Interviewer: The target is an ATP-cone domain-containing protein, or possibly one domain of it: MPKTVIKKDGRKEPFIKEKIVVSAVKSGASVEVARDIAEKIEEHPKDEIKTLWIRKQVSDELKLHNPDWLKRWYSYDKNVKRLHKYGY

The starting binder is a nanobody: QVKLEESGGGLVQAGGSLRLSCAASERTLRYNLMAWFRQAPGAEREFVAVITGLTRATYYADSVKGRFTISRDNAKVTVYLQMNNLKREDTAVYFCAVQLGFGYYGNADDYDYWGQGTQVTVSS

The two are predicted to dock like this:
């Protein structure tokens, strides 16, 4: 169960499931879908997970539910925009 | 190196069913986007179905909707394609694929690892 998120620069922050929920809802996702994504990420067995891994999972889930949700999500998250361009 | 191993192909009469399996060699892939594509003789590889790793959201090509079902078992890192009411036009080599990077689910060029393929032949 994640407790820590490892940022791209190596810094560590607390894992806060609601940050994932808010980000997905701002992109147009229903609260139900946003919470399901966040809960499945929280079920990850490791105590530490990388932000980049979280962003990949959110991206995959949003695009299958609604491509417009993914487009809006990219506009809120600069790191996801860069990862999309280079495949990370 | 990642290996994807398809199985379950074969010869089947029209109207029949087959179940394809694709096992991934790396447990780290259990959360990745996985898809089935197919390629008929003389044609380009075409998208069939895709499934996400977390919520198991699915999407299907119009030609297979209602007849094919994609599913996965994350503990085994295996994706399945249940094919019902098979038609002659479903005859193809079926490939499973995994997307590691960001990309589109329907674009074969956005997938990073591919299986060797399994032949499905539907006879009249």
């Amino acid at each position: 169960m994640p407790k820590t998120v490892i940022k791209k620069d190596g810094r560590k922050e607390p894992f806060i499931k609601e940050k994932i929920v808010v980000s997905a809802v701002k992109s147009g996702a229903s609260v139900e879908v946003a919470r399901d994504i966040a809960e499945k990420i929280e079920e990850h067995p490791k105590d530490e997970i990388k932000t980049l891994w979280i962003r990949k999972q959110v991206s995959d889930e949003l695009k299958l539910h609604n491509p417009d949700w993914l487009k809006r999500w990219y506009s809120y998250d600069k790191n996801v925009k860069r990862l999309h361009k280079y495949g990370y | 190196q990642v290996k994807l191993e398809e199985s379950g192909g074969g010869l089947v009469q029209a109207g029949g069913s087959l179940r394809l399996s694709c096992a991934a060699s790396e447990r780290t892939l259990r959360y990745n986007l996985m898809a089935w594509f197919r390629q008929a003789p003389g044609a380009e590889r075409e998208f069939v179905a895709v499934i996400t790793g977390l919520t198991r959201a699915t999407y299907y090509a119009d030609s297979v909707k209602g007849r094919f079902t994609i599913s996965r078992d994350n503990a085994k890192v295996t994706v399945y394609l249940q094919m019902n009411n098979l038609k002659r036009e479903d005859t193809a080599v079926y490939f499973c694929a995994v997307q590691l990077g960001f990309g589109y689910y329907g674009n074969a060029d956005d997938y990073d690892y591919w299986g060797q393929g399994t032949q499905v032949t539907v006879s009249s």

Where do they meet?

Designer: On a mostly helical target surface running from Asp36 to His65, numbering each chain sequentially rather than by an antibody scheme. The binder's CDR2 loop sits around target Glu61 and Leu64, CDR3 lies along Lys56 and Lys63, and CDR1 reaches His44 and Trp53. All structures and changes in binding here come from computation, not measurement.

Interviewer: The first mutant combines R30Y and F102H. What do those residues touch?

Designer: Arg30 in CDR1 grazes target Pro45, while Phe102 in CDR3 rests against Arg55, Lys56, Ser59 and Leu83. The mutant ranks about level, so the starting design remains the current lead. Tyr30 has no lasting contact and His102 keeps only Lys56, suggesting that the phenylalanine's wider contacts are dispensable.

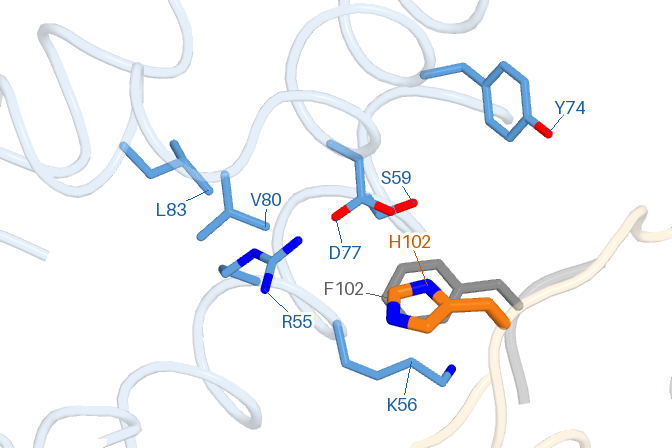
F102H near target Arg55, Lys56 and Ser59, with the old side chain gray, the new one orange and target residues blue. Dashes in these pictures mark polar contacts in a single prediction; the text follows the consensus of the predictions, so the two can differ.

Interviewer: What about T52K with F102L?

Designer: Besides Phe102, this changes Thr52 in CDR2, which touches target Asp60, Glu61 and Leu64 and hydrogen-bonds to Glu61. It comes out far behind in the prediction, with no reliable binding arrangement. Lysine may be too long for that spot despite the nearby acids, though the leucine could also contribute.

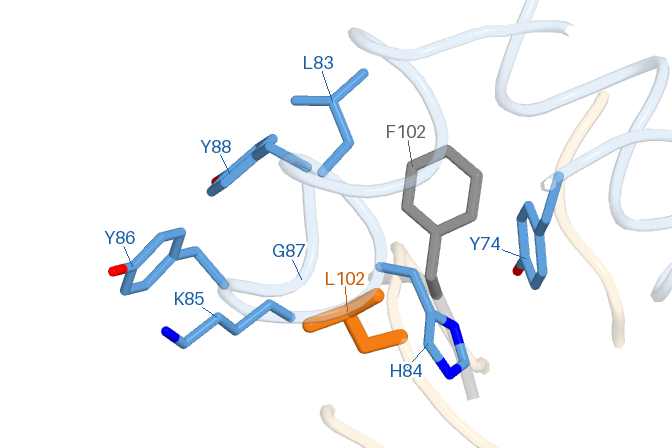
F102L overlaid on the lead's pose, near target Tyr74, Leu83 and His84.

Interviewer: And Y31F with T55D?

Designer: Tyr31 lies against target His44 and Trp53. Thr55 touches Asp36 and Ile37, and bonds to Glu61 through both backbone and side chain. This pair ranks far lower and cannot be placed with confidence. Putting aspartate between target acids plausibly causes repulsion, but the loss of the tyrosine hydroxyl isn't tested separately.

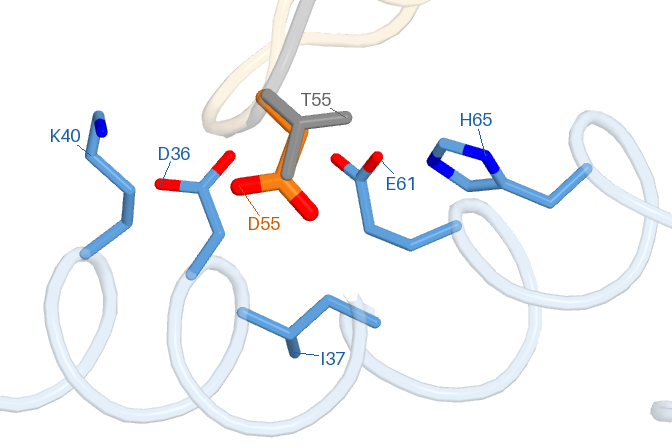
T55D overlaid on the lead's pose, near target Asp36, Ile37 and Glu61.

Interviewer: How does Y31N with F102Y fare?

Designer: These replace the rings beside target Trp53 and Lys56, and the ranking is essentially unchanged. Asn31 keeps Trp53, and Tyr102 meets Lys56, Ser59 and Tyr74. The binder's Gln99 gains a backbone hydrogen bond with Lys56, while its Ala57 loses His65. Gains and losses may cancel, and the lead stays.

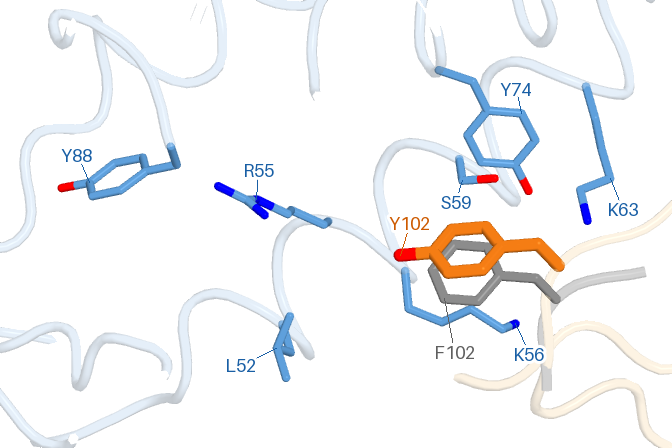
F102Y near target Lys56, Ser59 and Tyr74.

Interviewer: Take T52F with F102W.

Designer: Both enlarge a side chain, one at target Glu61 and the other along Lys56. The prediction puts the mutant far behind and offers no dependable pose. Phenylalanine cannot supply the threonine's hydrogen bond, and either ring might crowd the interface.

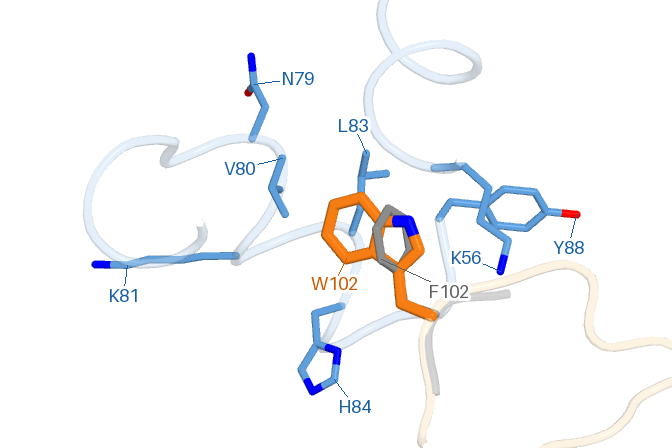
F102W overlaid on the lead's pose, near target Lys56, Val80 and Leu83.

Interviewer: What happens with T58I and L100W?

Designer: Thr58 in CDR2 only brushes target Leu64, as Leu100 in CDR3 does Lys56. Together the substitutions rank much lower, without a trustworthy pose. Such light contacts don't explain the drop, though altered loop shape is a possibility.

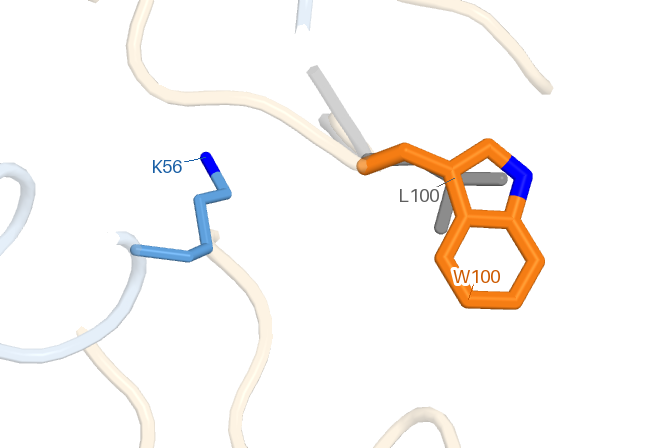
L100W overlaid on the lead's pose, near target Lys56.

Interviewer: And T52V with L54K?

Designer: Thr52 bonds to target Glu61. Leu54 nestles among Lys40, Ile41, Gln57 and Glu61, its backbone also bonding to that glutamate. The mutant falls far behind in the prediction, with its placement unresolved. Valine has threonine's shape without the hydroxyl, and lysine brings positive charge toward target Lys40, so either could be responsible.

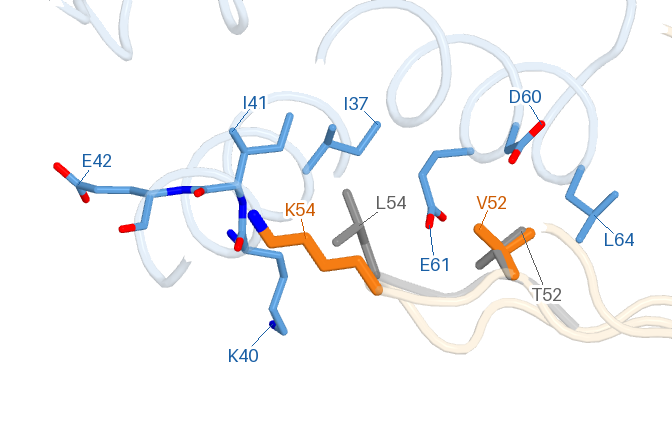
L54K and T52V overlaid on the lead's pose, near target Lys40, Ile41 and Glu61.

Interviewer: Where does T52L with L100Y land?

Designer: It alters the same partner of target Glu61, plus the light contact with Lys56. It ranks far lower, and no convincing complex emerges. Leucine also lacks a hydroxyl, which fits a need for one at position 52, although a bulkier residue 100 is another suspect.

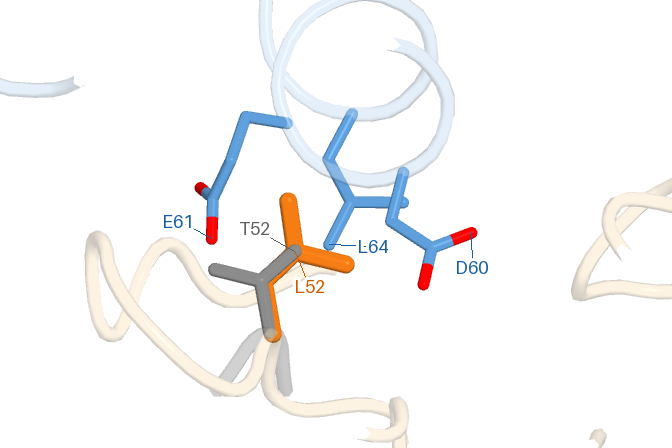
T52L overlaid on the lead's pose, near target Asp60, Glu61 and Leu64.

Interviewer: What about L33E, T52V, T55Y and L100Q together?

Designer: Leu33 in CDR1 leans on target Asp60, both threonines bond to Glu61, and Leu100 skims Lys56. The combination comes out far behind in the prediction, with no settled pose. It places an acid beside Asp60 and replaces both threonine hydroxyls, so there are several plausible causes.

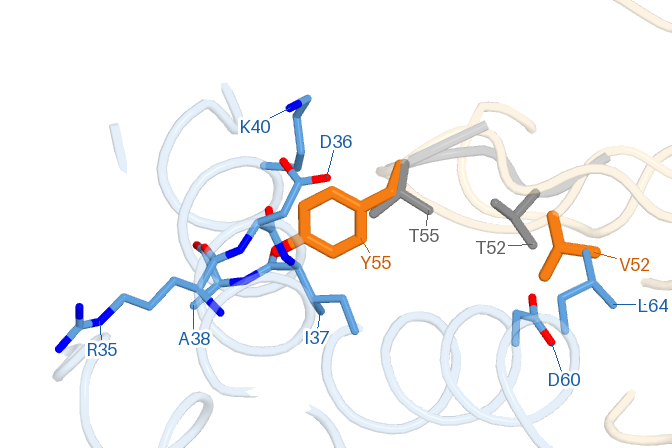
T55Y and T52V overlaid on the lead's pose, near target Asp36, Ile37 and Asp60.

Interviewer: And L33I alone?

Designer: That reshapes the side chain against target Asp60. The ranking holds about steady, and the lead is unchanged. Ile33 makes the same contact, so either aliphatic shape seems to fit.

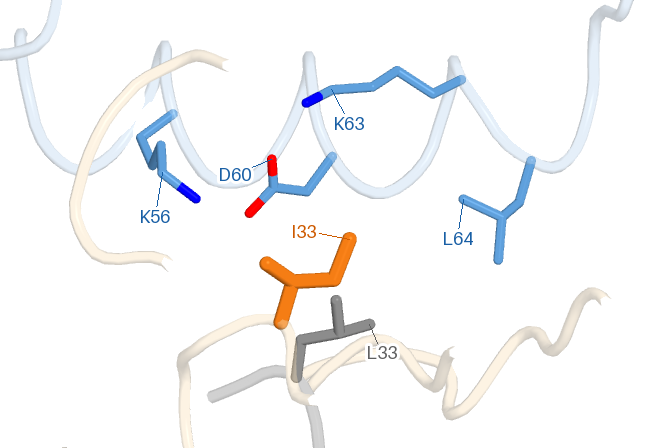
L33I near target Asp60, Lys63 and Leu64.

Interviewer: What does G101Y do?

Designer: Gly101 in CDR3 forms a backbone hydrogen bond with target Lys56. The mutant roughly ties with the lead and isn't kept. Tyr101 preserves the bond and reaches target Tyr88, but the binder's Val50 loses Leu64 and its Thr55 loses Ile37, perhaps offsetting the gain.

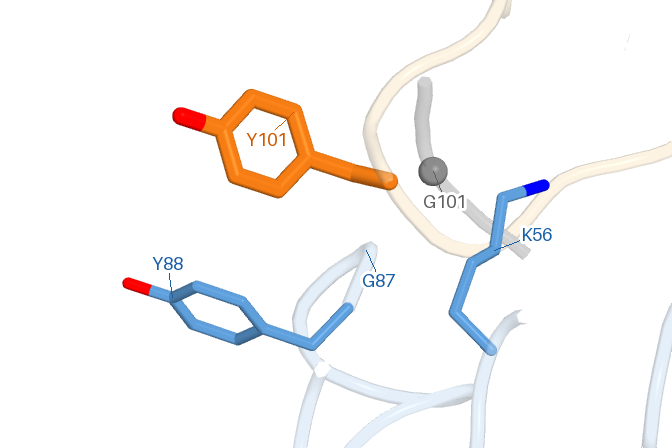
G101Y near target Lys56, Gly87 and Tyr88.

Interviewer: Consider N32R, A57P, F102L and G103K.

Designer: Asn32 has no persistent contact, Ala57 touches target Leu64 and His65, Phe102 lies along Lys56, and the Gly103 backbone bonds to Lys63. This mutant ranks far lower and lacks a credible pose. Proline could distort CDR2, or the added positive charges could be repelled by the target's lysines.

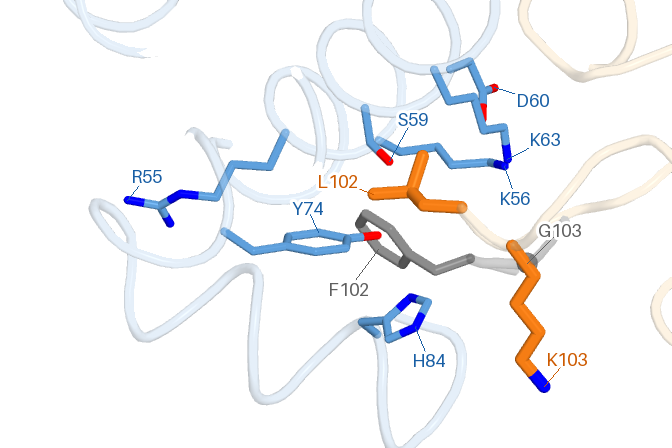
F102L and G103K overlaid on the lead's pose, near target Lys56, Ser59 and Lys63.

Interviewer: How about G53A?

Designer: Gly53 in CDR2 makes only glancing contact with target Glu61. The mutant comes out ahead in the prediction and becomes the current lead. Ala53 touches Glu61 just as lightly, but the binder's Tyr31 gains a backbone hydrogen bond with Gln57. Alanine restricts backbone motion, so it may steady the loops in a useful shape.

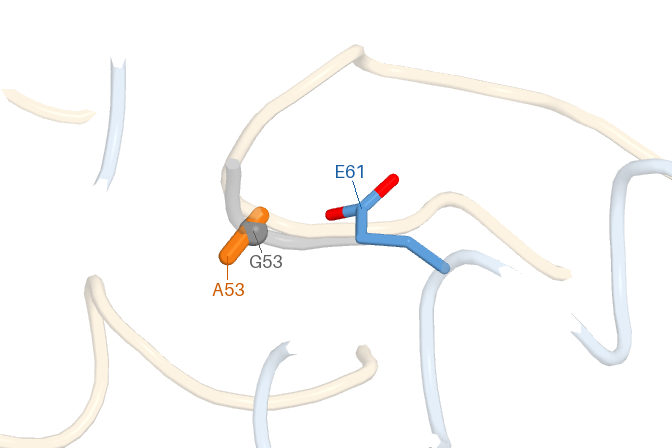
G53A near target Glu61.

Interviewer: On that lead, what about T52E, L54Y, T55Y and F102Q?

Designer: The CDR2 residues all bond to target Glu61, with Thr55 now also bonding to His65. Phe102 here touches Leu52, Arg55, Lys56, Ser59 and Tyr74. The prediction leaves the mutant far behind, with no clear placement. An acid facing Glu61 and bulky rings beside it probably disrupt the fit, though no single substitution can be blamed.

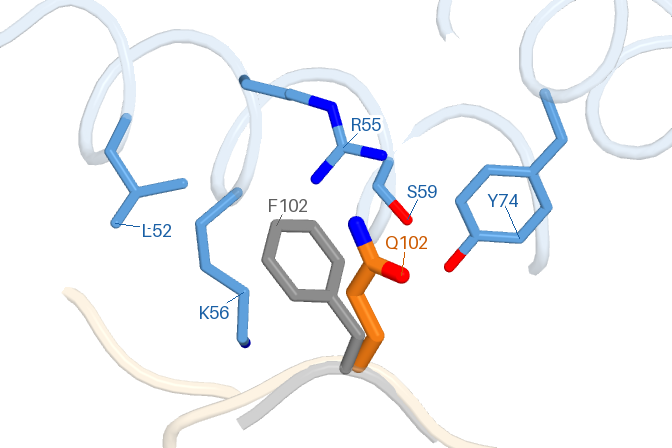
F102Q overlaid on the lead's pose, near target Arg55, Lys56 and Ser59.

Interviewer: And T52S with Y104D?

Designer: Thr52 bonds to target Glu61 and touches Leu64, while Tyr104 in CDR3 has no stable contact. The pair ranks higher and is carried forward. Ser52 keeps the hydrogen bond, and Asp104 stays clear of the target. Target Leu64 gains contact with the binder's Leu33 and loses it with Tyr59. A small hydroxyl side chain appears sufficient at 52, but the gain could come from either substitution.

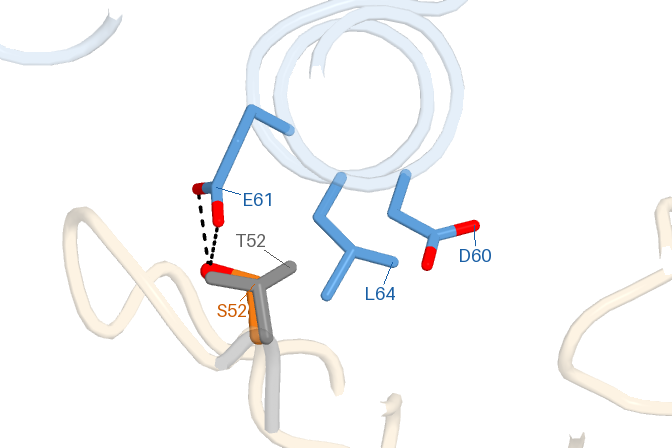
T52S near target Asp60, Glu61 and Leu64.

Interviewer: What about T28D, R30Q, R56K and L100V?

Designer: Thr28 makes no regular contact, and the others merely graze the target: Arg30 at Pro45, Arg56 at Glu61 and Leu100 at Lys56. This mutant comes out ahead in the prediction and takes the lead. Asp28 and Gln30 stay off the target, while the binder's Lys56 and Val100 keep the faint contacts. Contacts don't explain the gain, though a less positive binder might suit this lysine-rich surface.

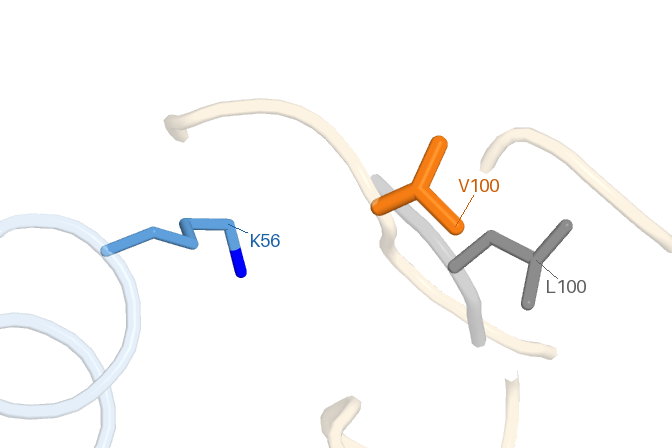
L100V near target Lys56.

Interviewer: Which design is best overall?

Designer: That one, carrying T28D, R30Q, T52S, G53A, R56K, L100V and Y104D. It ranks far higher than the start, with a confidently predicted interface: QVKLEESGGGLVQAGGSLRLSCAASERDLQYNLMAWFRQAPGAEREFVAVISALTKATYYADSVKGRFTISRDNAKVTVYLQMNNLKREDTAVYFCAVQVGFGDYGNADDYDYWGQGTQVTVSS

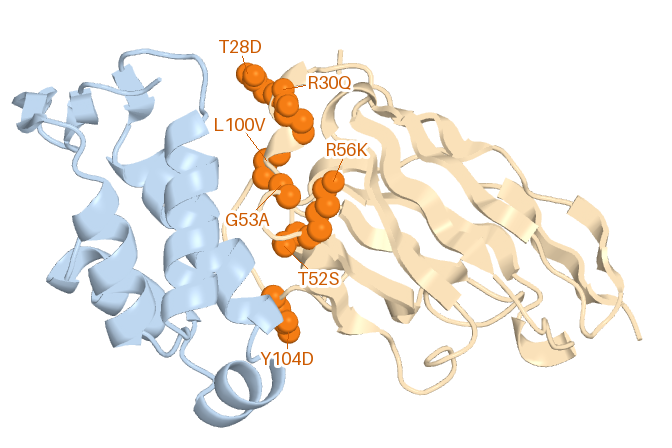
The final complex, with the target pale blue, the binder pale orange and side chains that differ from the start as orange spheres.

Interviewer: So what does this target want from a binder?

Designer: The predictions favor a compact CDR2 around target Glu61, with a small hydroxyl side chain at 52, alanine at 53, and Leu54 and Thr55 retained. Nonpolar surfaces on the binder's Leu33, Val50, Ala57 and Tyr105 cover target Leu64. In CDR3, Gln99, Gly101 and Gly103 hydrogen-bond with target Lys56 and Lys63, mostly through backbone. Binder Tyr31 meets His44, Trp53 and Gln57, though asparagine is tolerated there, as are histidine and tyrosine at 102.

They disfavor losing the hydroxyl at 52, adding bulk at 52, 54, 55 or 100, and pointing acids at target Asp36, Asp60 or Glu61. Those warnings are inferences from mutants with several substitutions. What they reward is modest change that preserves the hydrogen bonds to Glu61.